Client: The target is a Ner winged helix-turn-helix DNA-binding domain-containing protein from Azospirillum.

Target sequence: MAKPVVPLDPADRRDWVISALRRKGSSMRQIAFQIGVCPQAVAQALHLPSARIEAALAEKLELAVQDLFPERYRADGTRLCRTRLPDRKAA

Starting antibody Fv: VH: EVKLVESGGGLVQPGGSLRLACATSGFTFKDSRMSWVRQPPGKALEWLGFILGKIGKYTTEYSASVKGRFTISRDNSQSSLYLQMNTLRAEDSATYYCAREDLPKDDLFDYWGQGTLVTVSA VL: DIVMTQSPSSLAVSAGEKVTMNCKSSQSLLDDVYGDNYLAWYQQKPGQSPKLLIYWASTRASGVPDRFTGSGSGTDFALTISSVQAEDLAVYYCKQQGLLSTFGGGTKLEIK

Structure prediction before any mutation:
């Protein structure tokens, strides 16, 4: 009974993710830094599908990616959405 | 406590190769983004590149000055970071530092080793 | 590439004086989502590794005396030492702390 219930509403899910990352000693900026994308890309992954960022968030939160973004994945983990290119511009 | 110790520096001829190591302890190495930075004697610091941690799939990026000649790698089982330097030039003479780069937090900082000297001369 | 330009390249002052050194970036370092500037200051004393002084442009790192103050936003930043002490002899570097790192050329502070 310890499986978290992730909100489906985008704004509620954003707040939930921010709070859950804090409990893991992390943040959306830390995720961006650790995967080499700009911070805006991680914030936008809650609105604009990005397979790479979704996987990184799920891994950090110790969740299956389909439990974190059920509208973007089938129950077996098969992705339903097109992936945008990651925002990892080198200067 | 966090410790980073560079080794493998020395004298090498132009066109030669050298491999630097950075032994680490006191943090979860596999999760950390690691960087190499160098400083020629009497000159400014120059960032060389990074290697990402586990969630970044250990991807590397390099500065233009060393791309194609230097390779950053890691051995997570030994908590060690490496810099393979090929086709060395006189301008590569510097003290080389390894660093754990992170976004600043109240209880976490950038950590730097003491450096290892590389001298490239004929 | 982001270019970091520091000025002056060196300066000398008497102990107790106030000093200000500047850092300019070729692009804005302000993150408009989080409201922070990705700018850090490092102190490197002779023969030592660099030490973080300031991050987010104005936040002092742990153990850094309050005489060190970082300021500025966007492209223009400054480090101020309100009353210089002999132990402040060092080269000071600014660094942009985004995806890739870029250091400025440094400002050497000498105490007369």
């Amino acid at each position: 009974m310890a499986k978290p219930v992730v909100p489906l509403d985008p704004a509620d899910r954003r707040d939930w993710v921010i709070s859950a990352l804090r409990r893991k000693g992390s943040s959306m900026r830390q995720i961006a830094f650790q995967i080499g994308v700009c911070p805006q890309a991680v914030a936008q992954a809650l609105h604009l599908p990005s397979a790479r960022i979704e996987a990184a968030l799920a891994e950090k939160l110790e969740l299956a990616v389909q439990d974190l973004f059920p509208e973007r994945y089938r129950a077996d983990g098969t992705r339903l959405c097109r992936t945008r290119l990651p925002d990892r511009k080198a200067a | 406590e966090v410790k980073l110790v560079e080794s493998g520096g020395g004298l090498v001829q132009p066109g030669g190769s050298l491999r630097l190591a950075c032994a680490t302890s006191g943090f979860t190495f596999k999760d950390s983004r690691m960087s190499w930075v160098r400083q020629p004697p009497g000159k400014a610091l120059e960032w060389l590149g990074f290697i990402l941690g586990k969630i970044g799939k250990y991807t590397t990026e390099y500065s233009a000055s060393v791309k194609g000649r230097f390779t950053i790698s890691r051995d997570n089982s030994q908590s060690s970071l490496y810099l393979q330097m090929n086709t060395l030039r006189a301008e590569d003479s510097a003290t080389y530092y390894c660093a754990r780069e992170d976004l600043p937090k109240d209880d976490l900082f950038d950590y730097w080793g003491q450096g290892t000297l590389v001298t490239v001369s004929a | 590439d982001i270019v970091m330009t520091q000025s002056p390249s060196s300066l000398a002052v008497s102990a107790g004086e106030k000093v200000t050194m500047n850092c300019k970036s070729s692009q804005s370092l302000l993150d408009d989502v989080y409201g922070d500037n990705y700018l850090a200051w490092y102190q490197q004393k002779p023969g030592q590794s660099p030490k973080l002084l300031i991050y987010w442009a104005s936040t002092r790192a742990s153990g850094v005396p309050d005489r060190f103050t970082g300021s500025g936003s966007g492209t223009d930043f400054a480090l101020t030492i309100s009353s210089v002490q002999a132990e402040d002899l060092a080269v000071y570097y600014c660094k942009q702390q985004g995806l890739l790192s870029t250091f400025g050329g440094g400002t050497k502070l000498e105490i007369k």

Consultant: All structures and binding changes here are computed predictions, not observations.

Client: Numbering each chain sequentially, heavy (H:) and light (L:), how does H:L52Q with L:L99W compare with the start? H:Leu52 packs against target Gln34 and Ile35, L:Leu99 against target Gly36, Val37, Arg88 and Lys89.

Consultant: It is predicted to bind more weakly, with no reliable pose. Polar glutamine may suit Ile35 poorly, or tryptophan may be too bulky.

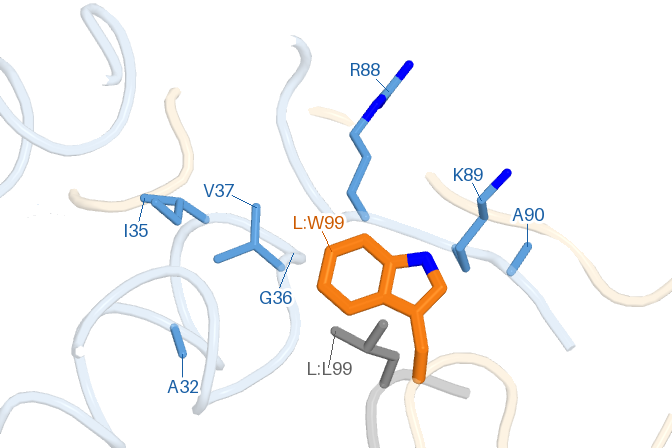
L:L99W near target Gly36 and Val37, overlaid on the earlier pose, with the old side chain gray, the new orange and the target blue. Here and below, any dashes link polar atoms that lie close in one sampled model; the text counts only contacts that most of the models share.

Client: Assume H:D102N, L:D32I and L:L100G. H:Asp102 grazes target Gln30, Phe33 and Gln34, L:Asp32 grazes target Gln40, and L:Leu100 has no steady contact. Does predicted binding drop?

Consultant: Yes, and the placement is uncertain. Such marginal contacts don't explain the loss.

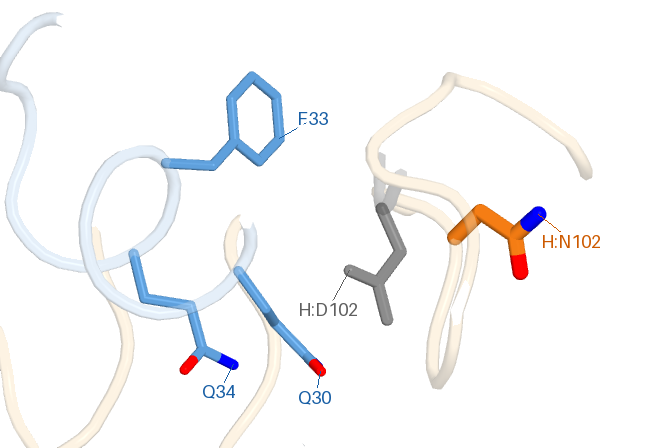
H:D102N beside target Gln30, Phe33 and Gln34.

Client: Is H:K105Y an upgrade? The lysine hydrogen-bonds to target Gly25's backbone and rests against Gln30.

Consultant: No, a predicted downgrade, without a dependable pose. Tyrosine may be unable to copy flexible lysine's reach to that backbone.

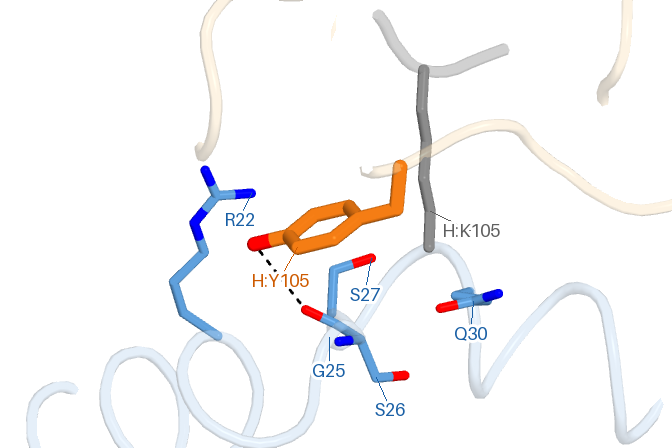
H:K105Y near target Gly25 and Gln30.

Client: How does H:D102V with H:L103A compare? H:Asp102 is marginal, while H:Leu103 lies against target Arg29, Gln30 and Phe33.

Consultant: Modelled binding is weaker and the pose unresolved. Alanine probably covers less of that helix, though the valine could also matter.

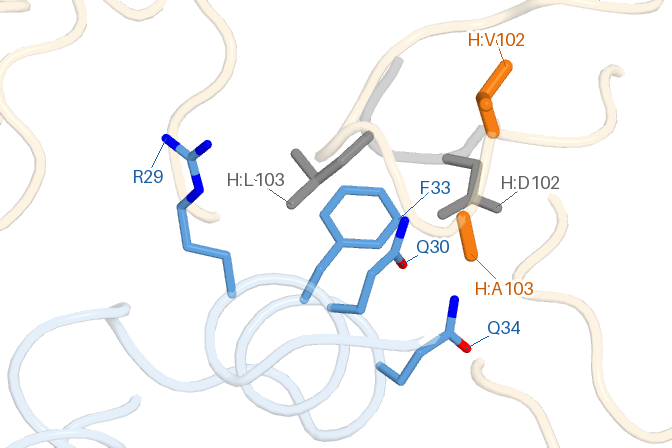
H:L103A and H:D102V near target Arg29, Gln30 and Phe33, overlaid on the earlier pose.

Client: Suppose L:Y34F and L:L99Y, where L:Tyr34 meets target Arg29 and L:Leu99 the Gly36–Val37 loop. Should binding fall?

Consultant: Yes, it is predicted to fall, and no clear pose emerges. The lost hydroxyl at L:34 or the added bulk at L:99 could be responsible.

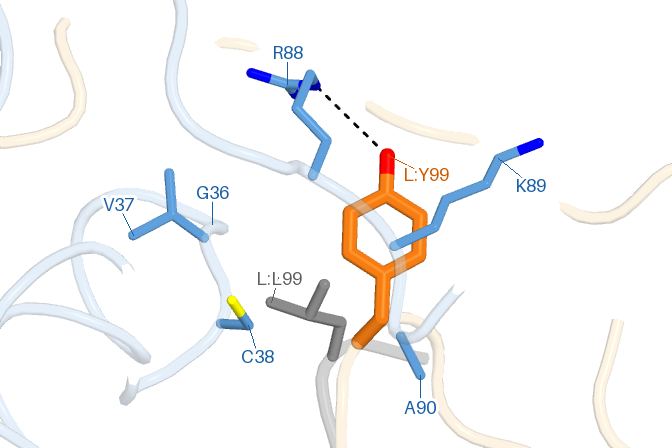
L:L99Y beside target Gly36, Val37 and Arg88.

Client: Are H:L103E, L:V33T and L:L99M an upgrade? L:Val33 touches target Gln40, and the leucines cover the target's Phe33 helix and following loop.

Consultant: No, a computed downgrade with uncertain geometry. Glutamate and threonine put polar groups where hydrocarbon packed, which may be costly, but no substitution is isolated.

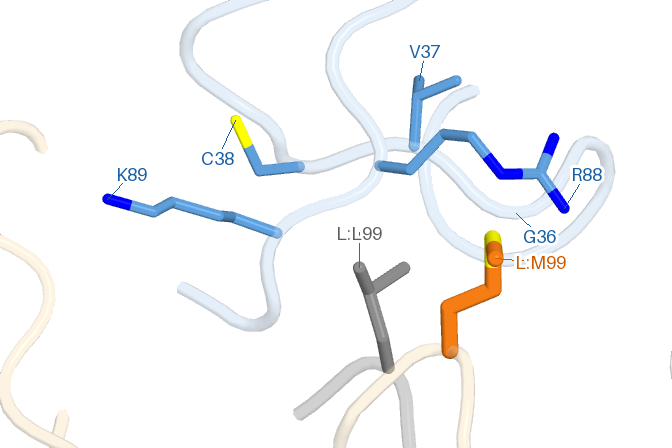
L:L99M beside target Gly36, Val37 and Arg88.

Client: Describe H:L103G with L:Y38D. H:Leu103 contacts target Arg29, Gln30 and Phe33; L:Tyr38 contacts target Pro39.

Consultant: I expect weaker binding, and the pose is doubtful. Glycine has no side chain to pack, and charged aspartate seems a poor partner for proline's nonpolar ring.

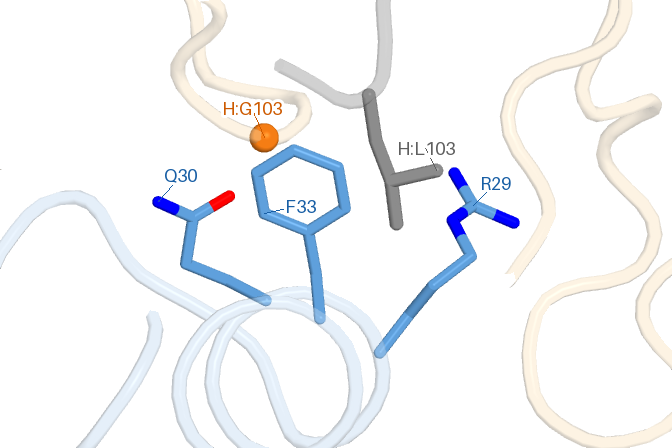
H:L103G near target Arg29, Gln30 and Phe33.

Client: Assume H:R33H and L:G98M. H:Arg33 packs on target Phe33 and hydrogen-bonds to its backbone; L:Gly98 just brushes it. Is a drop predicted?

Consultant: Yes, with no trustworthy placement. Histidine may be too short for that bond, or methionine may crowd the site.

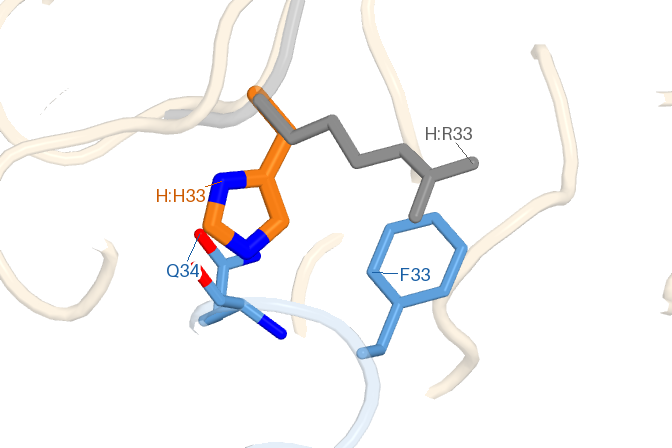
H:R33H near target Phe33 and Gln34, overlaid on the earlier pose.

Client: Is H:P104S an upgrade? The proline has no consistent target contact.

Consultant: No, a predicted downgrade, lacking a settled pose. Contacts don't explain it; proline may help shape this version of CDR-H3.

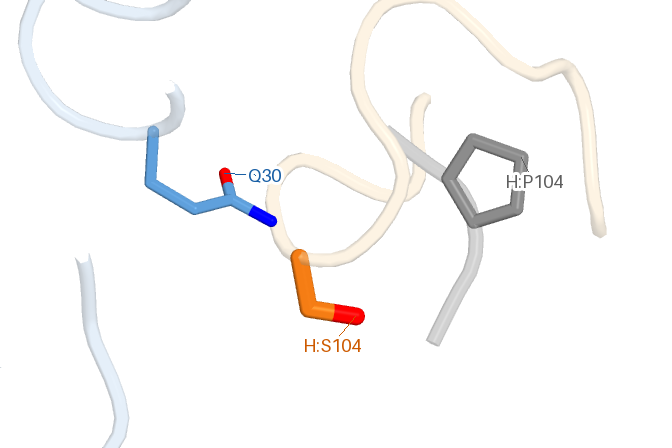
H:P104S near target Gln30, overlaid on the earlier pose.

Client: How does L:G98V with L:L99E bind? L:Gly98 skims target Phe33, and L:Leu99 meets target Gly36, Val37, Arg88 and Lys89.

Consultant: More weakly, in a prediction with no firm pose. Nearby positive charges evidently don't rescue the pair. Leucine's shape may matter, though it is never replaced alone.

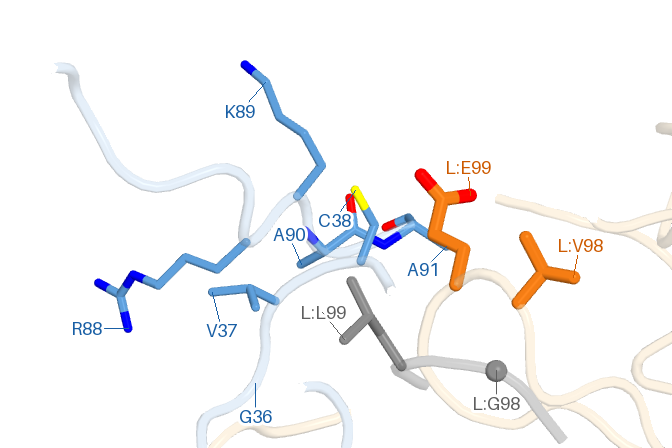
L:L99E and L:G98V near target Gly36, Val37, Arg88 and Lys89, overlaid on the earlier pose.

Client: Take H:D31N and L:Y34N. H:Asp31 lightly touches target Gln34; L:Tyr34 leans on target Arg29. Does predicted binding drop?

Consultant: Yes, and the arrangement is unclear. Both L:Tyr34 replacements come in weaker designs, so ring and hydroxyl may both count, though companion substitutions cloud that.

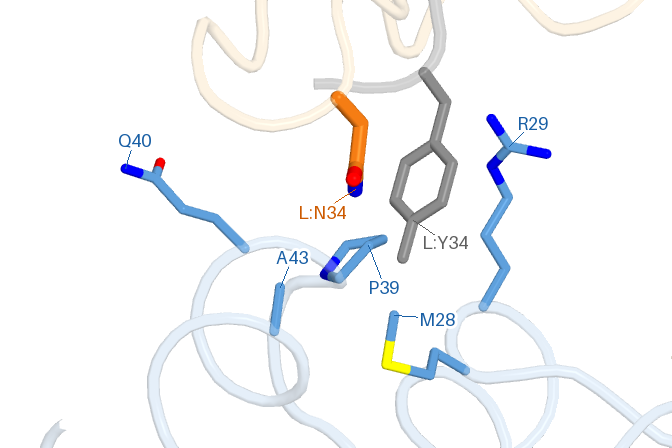
L:Y34N near target Arg29, Pro39 and Gln40.

Client: Is L:V33F with L:Q97H an upgrade? L:Val33 contacts target Gln40, while L:Gln97 has no lasting contact.

Consultant: Yes, a predicted upgrade, replacing the start as the running best. L:Phe33 reaches target Ala43 as well as Gln40, and L:His97 grazes target Phe33. The larger nonpolar side chain plausibly covers more helix, although either substitution could contribute.

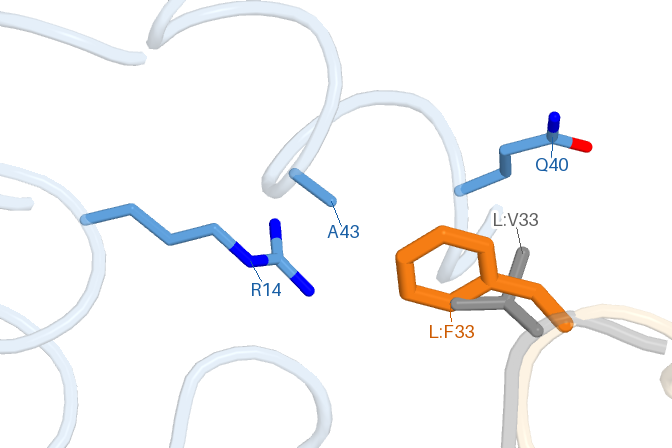
L:V33F beside target Gln40 and Ala43.

Client: How does adding H:I55L compare with the running best? The isoleucine packs against target Gln34, Ile35 and Glu59.

Consultant: It is predicted to bind more tightly and is kept. Leucine retains those contacts and adds target Ile31 and Ala56. Branching farther from the backbone probably fits it better into this largely hydrophobic patch.

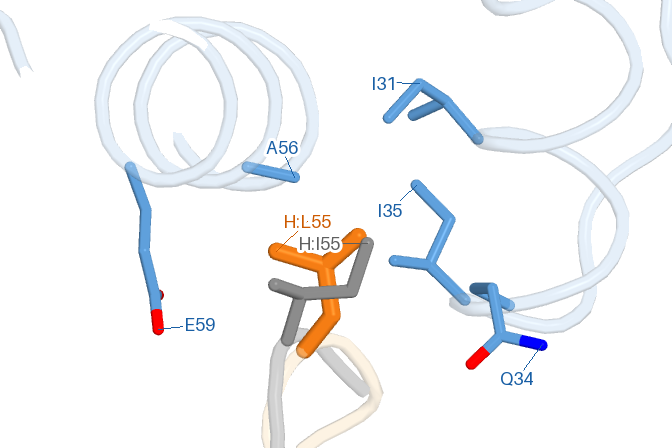
H:I55L among target Ile31, Gln34, Ile35, Ala56 and Glu59.

Client: Assume we add H:E101G, H:P104S and H:D107E. H:Glu101 skims target Phe33; the others make no regular contact. Does predicted binding drop?

Consultant: No, it rises, so all three carry forward. H:Gly101 has no steady contact, H:Ser104 brushes target Gln30, and H:Glu107 packs on target Phe33. Unchanged H:Asp106 also gains Phe33 packing and a salt bridge to target Arg29, while H:Arg33 loses its Phe33 packing. CDR-H3 probably rearranges. H:P104S alone was unfavorable, so its effect may depend on its surroundings.

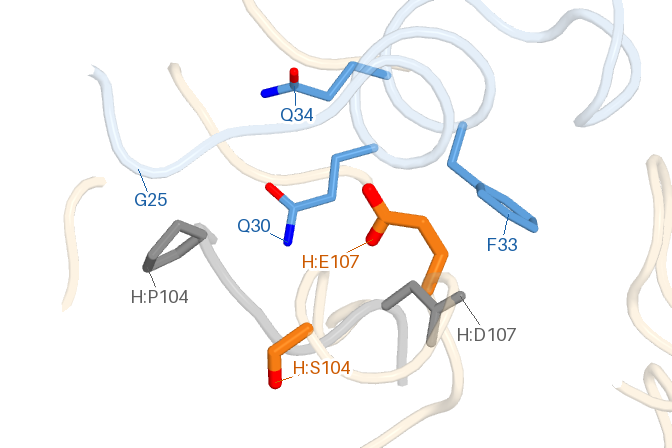
H:D107E and H:P104S near target Gln30, Phe33 and Gln34.

Client: Is adding L:D31N and L:Y38L an upgrade? L:Asp31 grazes target Pro39 and Gln40; L:Tyr38 now contacts target Arg29 and Pro39.

Consultant: Yes, a predicted upgrade, and both stay. L:Asn31 hydrogen-bonds to target Gln40, and its amide can donate as well as accept such bonds. L:Leu38 gives up Arg29 but, unlike the earlier aspartate, offers Pro39 a nonpolar surface. L:His97 now packs on target Phe33. The credit can't be divided.

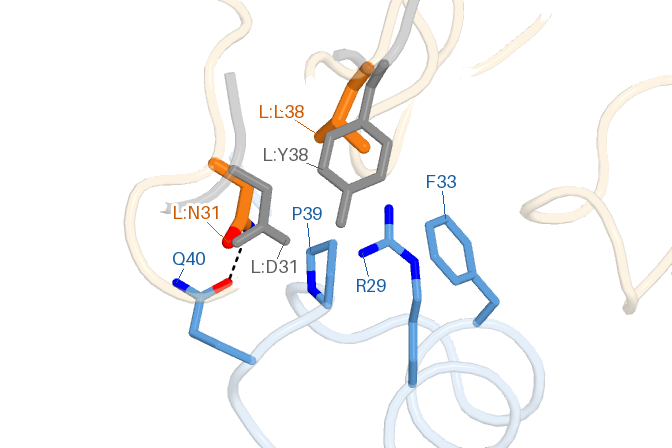
L:Y38L and L:D31N near target Arg29, Pro39 and Gln40.

Client: Which design is best overall?

Consultant: This last one, predicted to bind far better than the start, with a confidently modelled interface.

Final sequence: VH: EVKLVESGGGLVQPGGSLRLACATSGFTFKDSRMSWVRQPPGKALEWLGFILGKLGKYTTEYSASVKGRFTISRDNSQSSLYLQMNTLRAEDSATYYCARGDLSKDELFDYWGQGTLVTVSA VL: DIVMTQSPSSLAVSAGEKVTMNCKSSQSLLNDFYGDNLLAWYQQKPGQSPKLLIYWASTRASGVPDRFTGSGSGTDFALTISSVQAEDLAVYYCKQHGLLSTFGGGTKLEIK

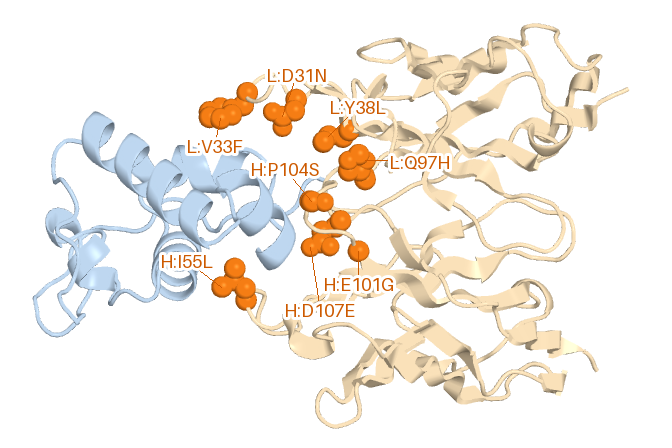
The final complex, target pale blue and binder pale orange, with side chains that differ from the start as orange spheres.

Client: What does this target want from a binder?

Consultant: The predictions favor nonpolar packing supported by well-placed polar partners. Leucines at H:52 and H:55 cover target Gln34 and Ile35, with H:Leu55, the only isolated gain, reaching Ile31 and Ala56. H:Leu103 meets target Gln30 and Gln34, and L:Leu99 target Gly36. L:Leu38, L:Tyr34 and L:Phe33 give nonpolar or aromatic cover to the target's Pro39, Gln40 and Ala43, while H:Asp106, H:Glu107 and L:His97 surround its Phe33.

Among polar contacts, target Arg29 pairs with acidic H:Asp106 and L:Asp36, and target Glu59 with basic H:Lys57. Hydrogen bonds join L:Asn31 to target Gln40, H:Arg33 to target Phe33's backbone, and H:Gly56 to target Gln34, backbone to backbone.

The predictions disfavor H:K105Y and H:P104S alone in the starting design. More tentatively, since these come in combinations, they argue against shrinking or charging H:Leu103, putting aspartate at L:38, enlarging L:Gly98, or replacing L:Leu99, L:Tyr34 or H:Arg33.